Mutating a nanobody against the UPF0102 protein DRI71_00315

The target was the UPF0102 protein DRI71_00315 from Bacteroidota: MINRKRIGDRGEDNAVNFLLANGYEVLQRNFRFGRGEVDIIAQKSEILVFIEVKTRKNTNYGYPETFLSEPQQERIHLAAEEYVIQNKWQGNIRFDIISILWDADTSNFEHFEDAF

The starting nanobody, numbered sequentially rather than by an antibody scheme, was: QVQLVESGGGLVQAGGSLRLSCAASGFTSSNYIAHWYRQAPGKEREWVAAITSRGDRTHYADSVKGRFTISRDNAKNTVYLQMNSLKPEDTAVYYCNVIATVGGSSYLSYWGQGTQVTVSS

Structure prediction before any mutation:
């Protein structure tokens, strides 16, 4: 029986490996502040990127904005704000989605830059 | 066009007060993080204070805690720095920095040109 926490952890681990392979430096995972949470915080080319990982089991495609509800986006922005302030980040920031389509142990990655 | 215009700097005696303003225009909303930085001659730029987009949280460098207060008026799209009990070591050019969007998903870092604060002994 598949553990739902383990499935989520595997998806996030695979997203990290994808980012590293694409020249990102991963700075932090599972950053939380109050009710806010960000799955992955990464950096590339002086841009700080806040990344939400979405794991899907079927081929239903949607636009990036349909992956996250407005309350979910607000929670991510809340955590991102605190991270920026705590780390005194003075550069550009970006909010991305990595969508992972799971089929058994096979995964397809789609990286939506500037998603939300 | 995005513009940040600082004002309120000047010459003041030690122990005095000044209020700096940062007027922001060209943004699509008041949904931006704001900072104050300062730079003394020959030194690296130093973070001073930050305020969240809603104004509900503020943060300060240890060197200014209890003396400086950051605030914002989102209806006027303006960020303030109230500086009390000023010391000669507070002498610097003070810069406003915001991280904001202007109609896209990307959040960009914008800087004003700065305002000079000089504190005499």
């Amino acid at each position: 029986m598949i553990n739902r926490k383990r499935i989520g952890d595997r998806g996030e681990d695979n997203a990290v490996n994808f980012l590293l392979a694409n020249g990102y430096e991963v700075l932090q995972r599972n950053f939380r502040f109050g009710r806010g949470e960000v799955d992955i915080i990464a950096q590339k080319s002086e841009i700080l990127v806040f990344i939400e990982v979405k794991t899907r089991k079927n081929t239903n495609y949607g636009y990036p904005e349909t992956f996250l509800s407005e309350p979910q986006q607000e929670r991510i922005h809340l955590a991102a704000e605190e991270y920026v302030i705590q780390n005194k980040w003075q550069g550009n920031i970006r909010f991305d989605i990595i969508s992972i389509l799971w089929d058994a142990d096979t995964s397809n990655f789609e990286h939506f830059e500037d998603a939300f | 066009q995005v513009q940040l215009v600082e004002s309120g700097g000047g010459l003041v005696q030690a122990g005095g007060s000044l209020r700096l303003s940062c007027a922001a225009s060209g943004f699509t909303s008041s949904n931006y993080i704001a900072h104050w930085y300062r730079q003394a001659p020959g030194k690296e730029r130093e973070w001073v204070a930050a305020i969240t987009s809603r104004g509900d949280r503020t943060h300060y460098a240890d060197s200014v805690k209890g003396r400086f207060t950051i605030s914002r008026d989102n209806a006027k799209n303006t960020v303030y720095l109230q500086m009390n009990s000023l010391k000669p070591e507070d002498t610097a050019v003070y810069y406003c920095n915001v991280i904001a969007t202007v109609g896209g998903s990307s959040y960009l870092s914008y800087w004003g040109q700065g305002t000079q604060v000089t504190v005499s002994s």

All structures and outcomes here are computational predictions, and none was tested in the laboratory.

1. The first mutation was Y107->V in the binder's CDR3. The tyrosine lay against target I93 and F95 and shared a main-chain hydrogen bond with I93. Carrying Y107->V, the nanobody was predicted to be a much weaker binder than the baseline, the best design so far. No reliable binding mode emerged. Valine is hydrophobic, but probably too short to cover the surface the ring had occupied.

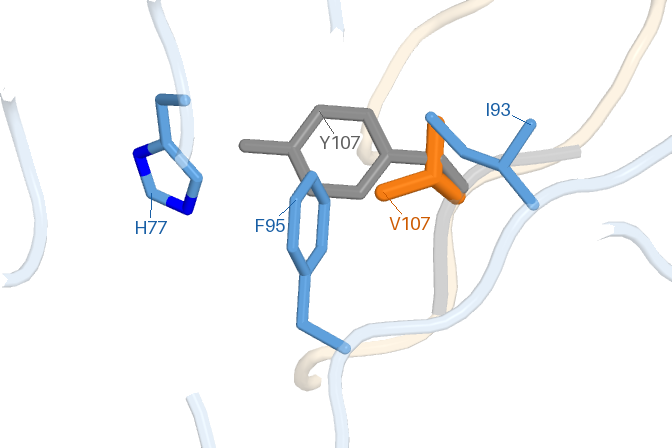
Y107->V near target H77, I93 and F95, with the old side chain in gray, the new one in orange and target residues in blue. Only one of the repeated predictions is pictured each time, with dashes for its possible hydrogen bonds; the description keeps to bonds found in a majority of the models.

2. This variant combined Y107->R, L108->A and S109->H in CDR3. Beside the tyrosine's contacts with target I93 and F95, binder L108 rested on target N92, while S109 hydrogen-bonded to Q90 and N92 and touched G91. With all three, the modelled association seemed to deteriorate sharply. The complex could not be placed with confidence, and no single mutation could be blamed.

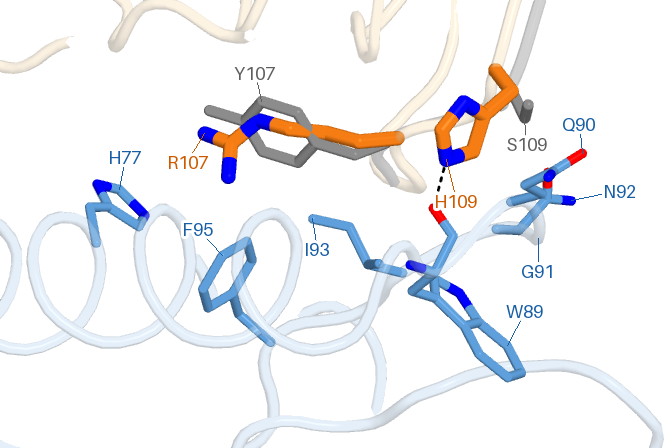
Y107->R and S109->H with target H77, F95 and the stretch from W89 to I93.

3. R54->W changed a CDR2 residue that had no persistent contact with the target. Once it was in the sequence, predicted affinity was essentially unchanged, and the baseline stayed. The tryptophan found no lasting partner either, although binder S105 now touched target F116. An aromatic ring presumably offers little if it has nothing to settle against.

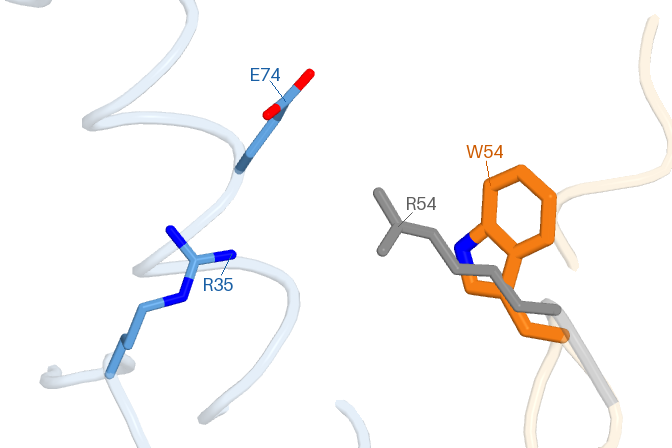
R54->W with target R35 and E74.

4. G55->L added a side chain in CDR2, where the glycine had no steady hold on the target. The substitution enhanced predicted affinity, and this variant became the baseline. The leucine met target L78, probably burying some nonpolar helix surface. Elsewhere, binder H35 gained a hydrogen bond to the target W89 backbone, T52 reached target I85 as I33 left it, and R54 met target H77, so a small resettling of the interface may also have helped.

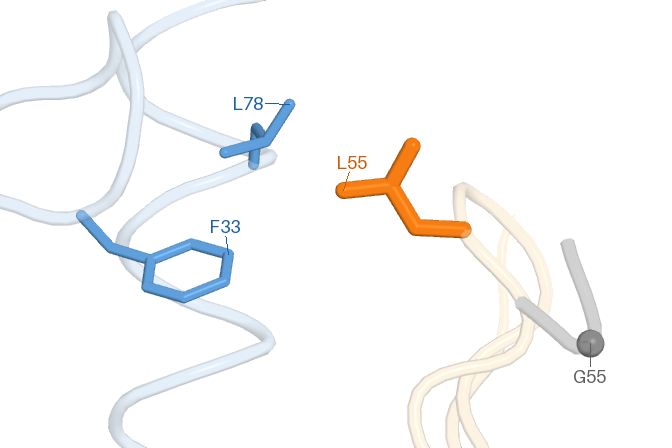
G55->L with target F33 and L78, the old binder superposed on the new pose.

5. S105->G removed a CDR3 side chain from a residue that hydrogen-bonded to target D114 and leaned on F116. The mutation spared predicted affinity without improving it, and was not kept. The glycine only grazed D114. Either the serine's contacts were worth little, or glycine's greater backbone freedom made up for them.

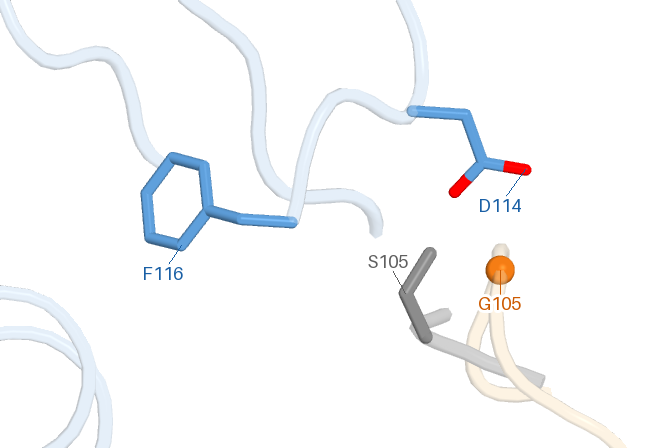
S105->G beside target D114 and F116.

6. Next, S105->G was joined by S53->G in CDR2 and V102->T in CDR3. Binder S105 had its contacts with target D114 and F116, S53 only brushed target E81, and V102 had no regular partner. Carrying all three, the nanobody was predicted to bind about as well as the baseline, which was retained. G53 made a main-chain hydrogen bond to E81, T102 remained unengaged, and G105 skimmed D114 and F116. Small gains and losses may have cancelled.

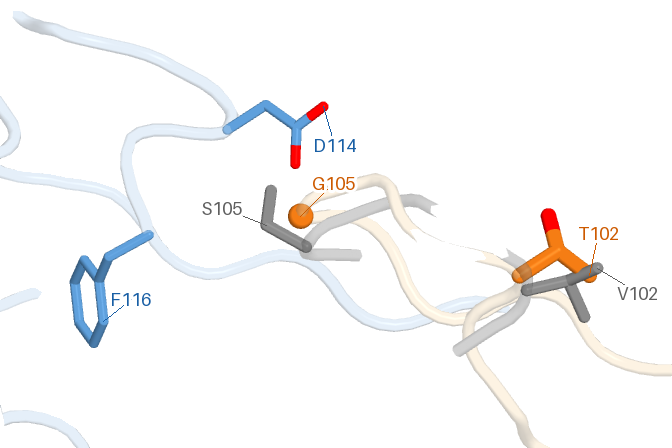
S105->G and V102->T with target D114 and F116.

7. Y107->R was then made alone, replacing the ring that covered target I93 and F95. With this mutation, the computed association seemed to deteriorate. The arginine nevertheless kept both contacts and the main-chain bond to I93, and added a hydrogen bond to target H77. Its long aliphatic stem could apparently span a site that valine could not, but a flexible, charged chain was probably a poorer fit than a flat ring.

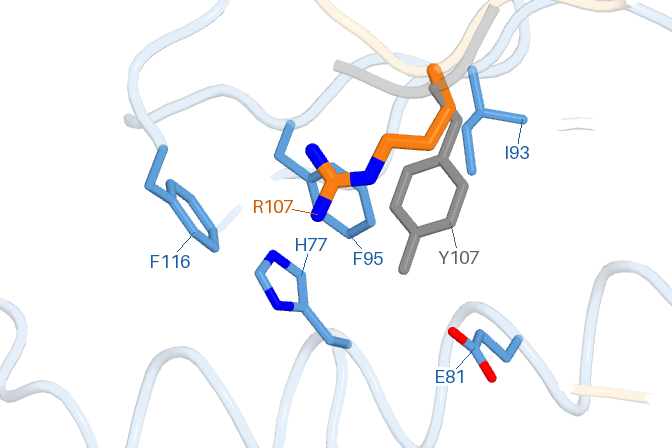
Y107->R among target H77, E81, I93, F95 and F116.

8. L55->E put an acid in place of the CDR2 leucine that sat against target L78. Once it was in the sequence, predicted affinity was lower. The glutamate made only glancing contact with L78. A carboxylate is a poor partner for leucine, and the glutamates on that target helix may have repelled it. Like the comparison with glycine, this pointed to the value of a hydrophobic side chain here.

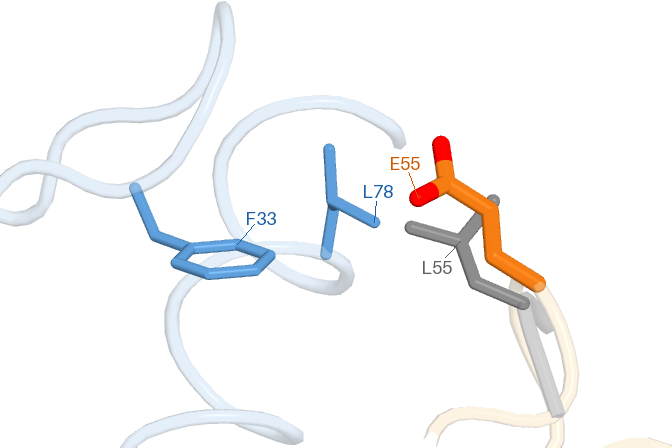
L55->E with target F33 and L78.

9. T52->I altered a CDR2 threonine lying against target E81 and I85. The substitution greatly reduced predicted affinity. Isoleucine touched the same two residues, but binder A50 lost target I85, R54 lost target E81, and H35 lost its hydrogen bond to the target W89 backbone. The larger side chain may have propped the binder away from the helix, and it also lacked a hydroxyl to offer in this partly acidic setting.

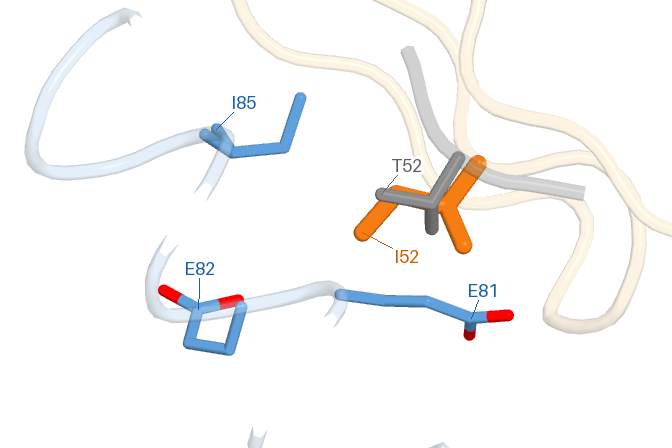
T52->I facing target E81, E82 and I85.

10. I99->Y enlarged a CDR3 residue that nestled against target W89, Q90 and I93. The mutation compromised predicted affinity. The tyrosine contacted target V84, G91 and I93 and hydrogen-bonded to the backbone of W89 and G91. Binder I33 regained target I85, but H35 and Y37 lost their hydrogen bonds to target W89 and Q90, and L55 left target L78. Making room for the ring probably cost more than its new contacts repaid.

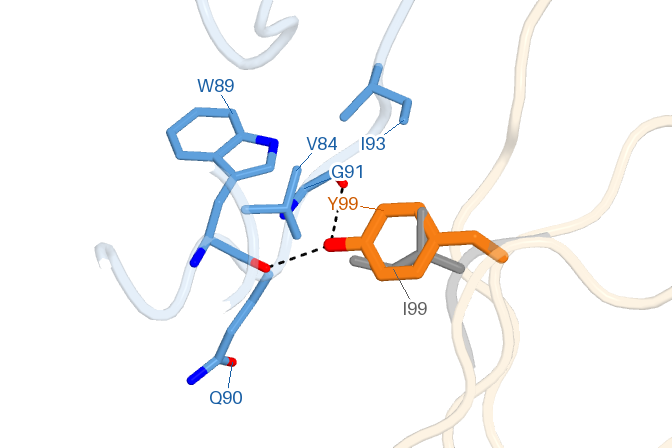
I99->Y among target V84, W89, Q90, G91 and I93.

11. I99->K replaced the same isoleucine, with its contacts to target W89, Q90 and I93, by a long, charged residue. Carrying it, the nanobody was expected to be a weaker binder than the baseline. Lysine touched target V84, W89 and Q90 and hydrogen-bonded to the W89 backbone, but binder H35 and Y37 again lost their hydrogen bonds. Both replacements had taken up the W89 backbone as H35 let go, suggesting that a compact nonpolar residue suited this site partly by not competing with its neighbours.

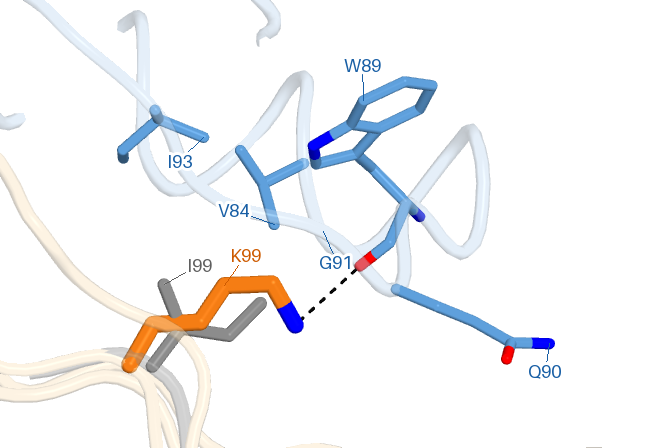
I99->K among target V84, W89, Q90, G91 and I93.

12. This variant brought together A100->V, S105->G and L108->V in CDR3. Binder A100 had no stable target contact, S105 engaged target D114 and F116, and L108 rested on target N92. With these mutations, the modelled association seemed to improve, and all three entered the baseline. G105 now formed backbone-to-backbone hydrogen bonds with target F95 and D114. V100 stayed clear of the target, V108 only brushed N92, and binder I99 lost target W89. Since S105->G alone had been neutral, the valines may have helped shape the loop for this pairing, but the variant could not apportion credit.

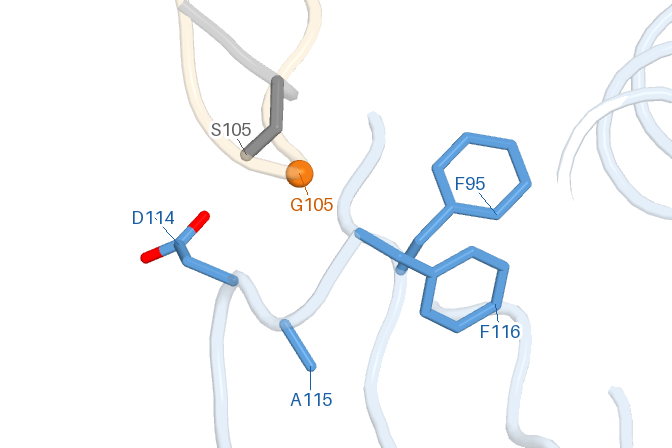
S105->G with target F95, D114, A115 and F116.

13. S53->G was now made alone, at a CDR2 serine with no consistent target contact in this baseline. Once it was in the sequence, predicted affinity was far lower. G53 and R54 gained main-chain hydrogen bonds to target E81, and I99 regained target W89. However, binder G105 lost its bond to target F95, and Y107 lost hydrogen bonds it had acquired to target H77 and E81. A looser CDR2 may have shifted the binder at the expense of CDR3 contacts absent in variant 6, where this mutation had been tolerated in combination.

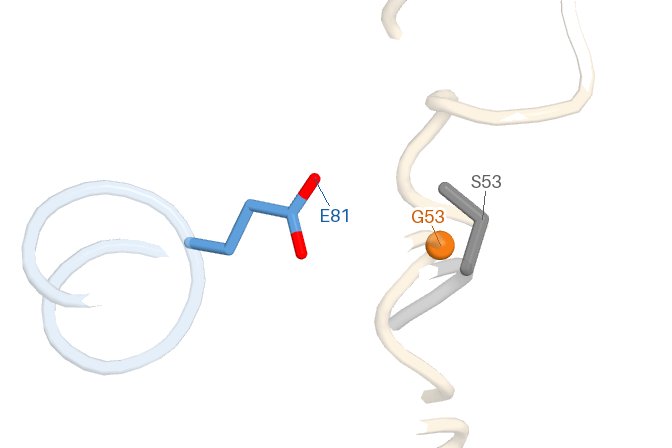
S53->G beside target E81.

14. G105->S restored the original CDR3 serine, where glycine was pairing with the main chain of target F95 and D114. The substitution reduced predicted affinity. Serine made only faint contact with target D114 and F116, and binder Y107 lost its hydrogen bond to target E81. Glycine therefore mattered in this background, though it had been neutral earlier. The remodelled loop probably needed a close approach or a backbone conformation that a side chain hindered.

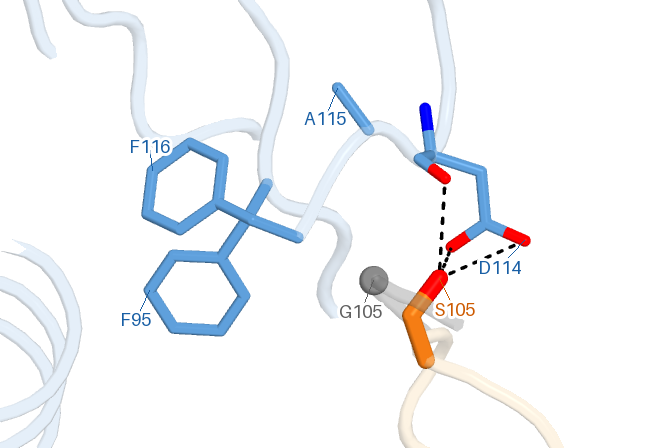
G105->S with target F95, D114, A115 and F116.

15. Y107->V was revisited in the current baseline. Here the tyrosine lay against target H77, I93 and F95, hydrogen-bonded to H77 and E81, and kept its main-chain link to I93. The mutation severely compromised predicted affinity. As before, no trustworthy complex was obtained. The gains elsewhere apparently could not replace a large side chain bridging the target's helix and strand.

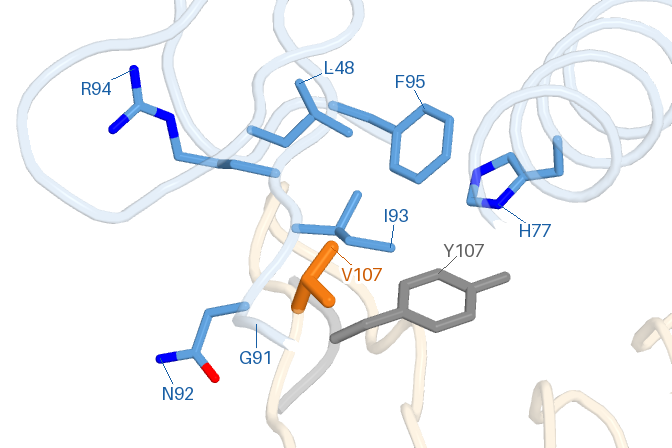
Y107->V near target H77, I93 and F95, the variant superposed on the earlier design's pose.

16. T101->P changed a CDR3 residue with no lasting target contact. Carrying it, the nanobody was predicted to be a stronger binder, and it became the baseline. The proline did not engage the target either. Binder S53 and R54 gained hydrogen bonds to target E81, while Y107 lost its own, and R54 gave up a packing contact with target E74. These exchanges did not clearly explain the gain; proline may have stiffened CDR3 in a shape suited to binding.

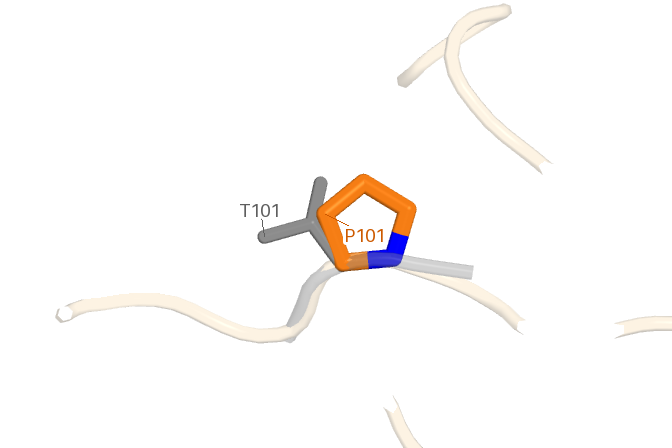
T101->P, with no target residue close enough to be drawn.

17. S109->N lengthened a CDR3 serine that hydrogen-bonded to the target Q90 backbone, touched G91 and bonded through its own main chain to N92. With this mutation, the computed association seemed to deteriorate. Asparagine touched Q90 and G91, kept the main-chain bond and added another to N92, and binder V108 settled against N92 too. The bond to the Q90 backbone was gone, however, suggesting that the short hydroxyl fitted this loop better than an amide.

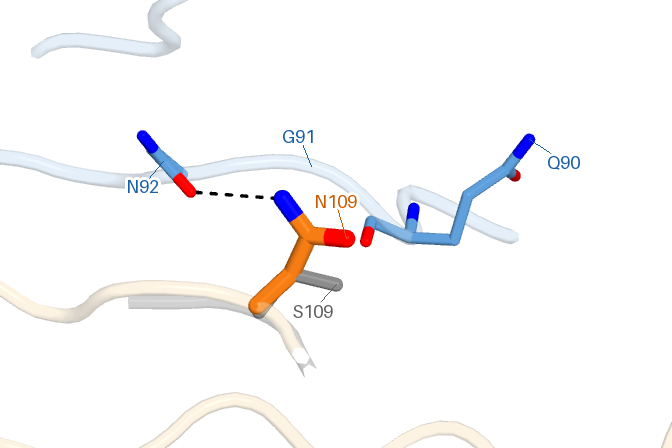
S109->N along target Q90, G91 and N92.

18. I33->R introduced a positive charge in CDR1, where isoleucine sat against target E81 and V84. Once it was in the sequence, predicted affinity was much lower. No dependable binding mode was found. A salt bridge to E81 might have seemed possible, but arginine was probably too long and polar for a snug site beside V84.

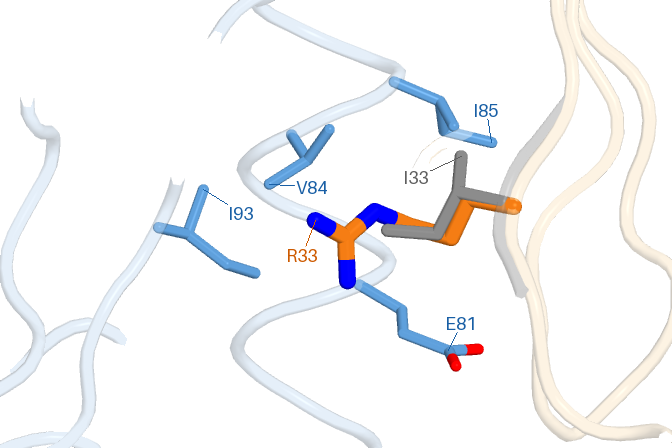
I33->R near target E81, V84, I85 and I93, the variant superposed on the earlier design's pose.

19. V108->L returned the original leucine to a CDR3 position where valine only skimmed target N92. The substitution was neutral with respect to predicted affinity, so valine stayed. Leucine made fuller contact with N92 to no evident benefit. This suggested that L108->V had contributed little to variant 12, although A100->V was never isolated.

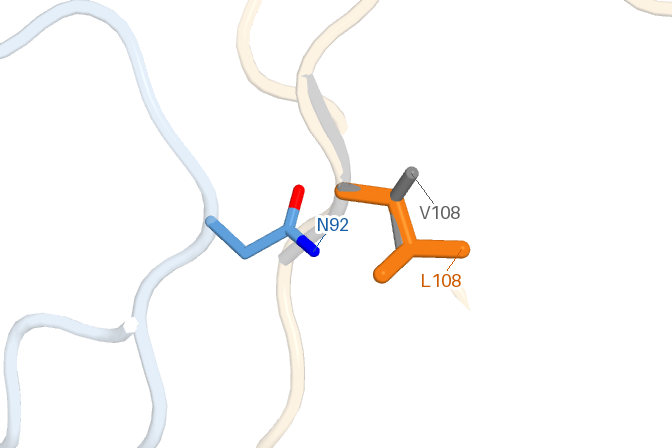
V108->L beside target N92.

The best design overall was variant 16, carrying G55->L, A100->V, T101->P, S105->G and L108->V. It was predicted to bind far better than the starting nanobody, through a confidently modelled interface.

Its sequence was: QVQLVESGGGLVQAGGSLRLSCAASGFTSSNYIAHWYRQAPGKEREWVAAITSRLDRTHYADSVKGRFTISRDNAKNTVYLQMNSLKPEDTAVYYCNVIVPVGGGSYVSYWGQGTQVTVSS

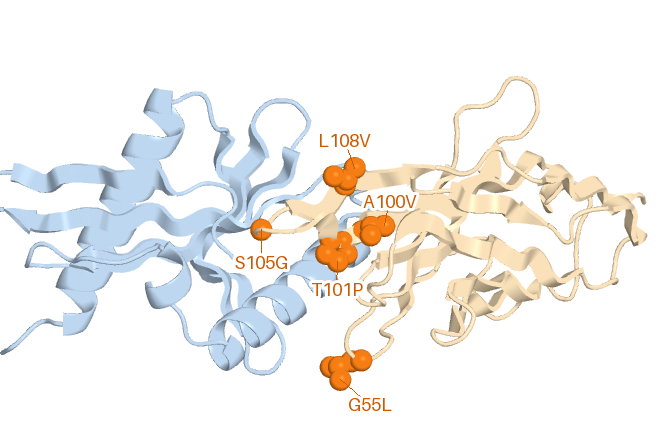
The final complex, with the target in pale blue, the binder in pale orange and side chains that differ from the start as orange spheres.

Against this target, the predictions favored a binder that gripped both the helix spanning E74 to Q86 and the adjoining loop and strand. On the helix, they favored binder I33 against target E81 and V84, a small T52 against E81 and I85, serine kept at 53, and a hydrophobic L55 on target L78. Binder R54 and R57 formed salt bridges with the helix's glutamates in the final model, though their value was not established.

Along the loop and strand, the predictions favored a large aromatic Y107 over target H77, I93 and F95, and a small polar S109 at the target Q90 backbone. A compact, nonpolar I99 left binder H35 and Y37 free to hydrogen-bond to target W89 and Q90. Glycine at 105 paired with target F95 and D114 once V100 and V108 were present, and proline at 101 helped without touching the target. Position 108 accepted valine or leucine.

The models disfavored shrinking Y107, placing charge at binder positions 33, 55, 99 or 107, and adding bulk at 52, 99 or 109. New hydrogen bonds often accompanied weaker predicted binding when existing ones were displaced, and a mutation tolerated in one background could be costly in another.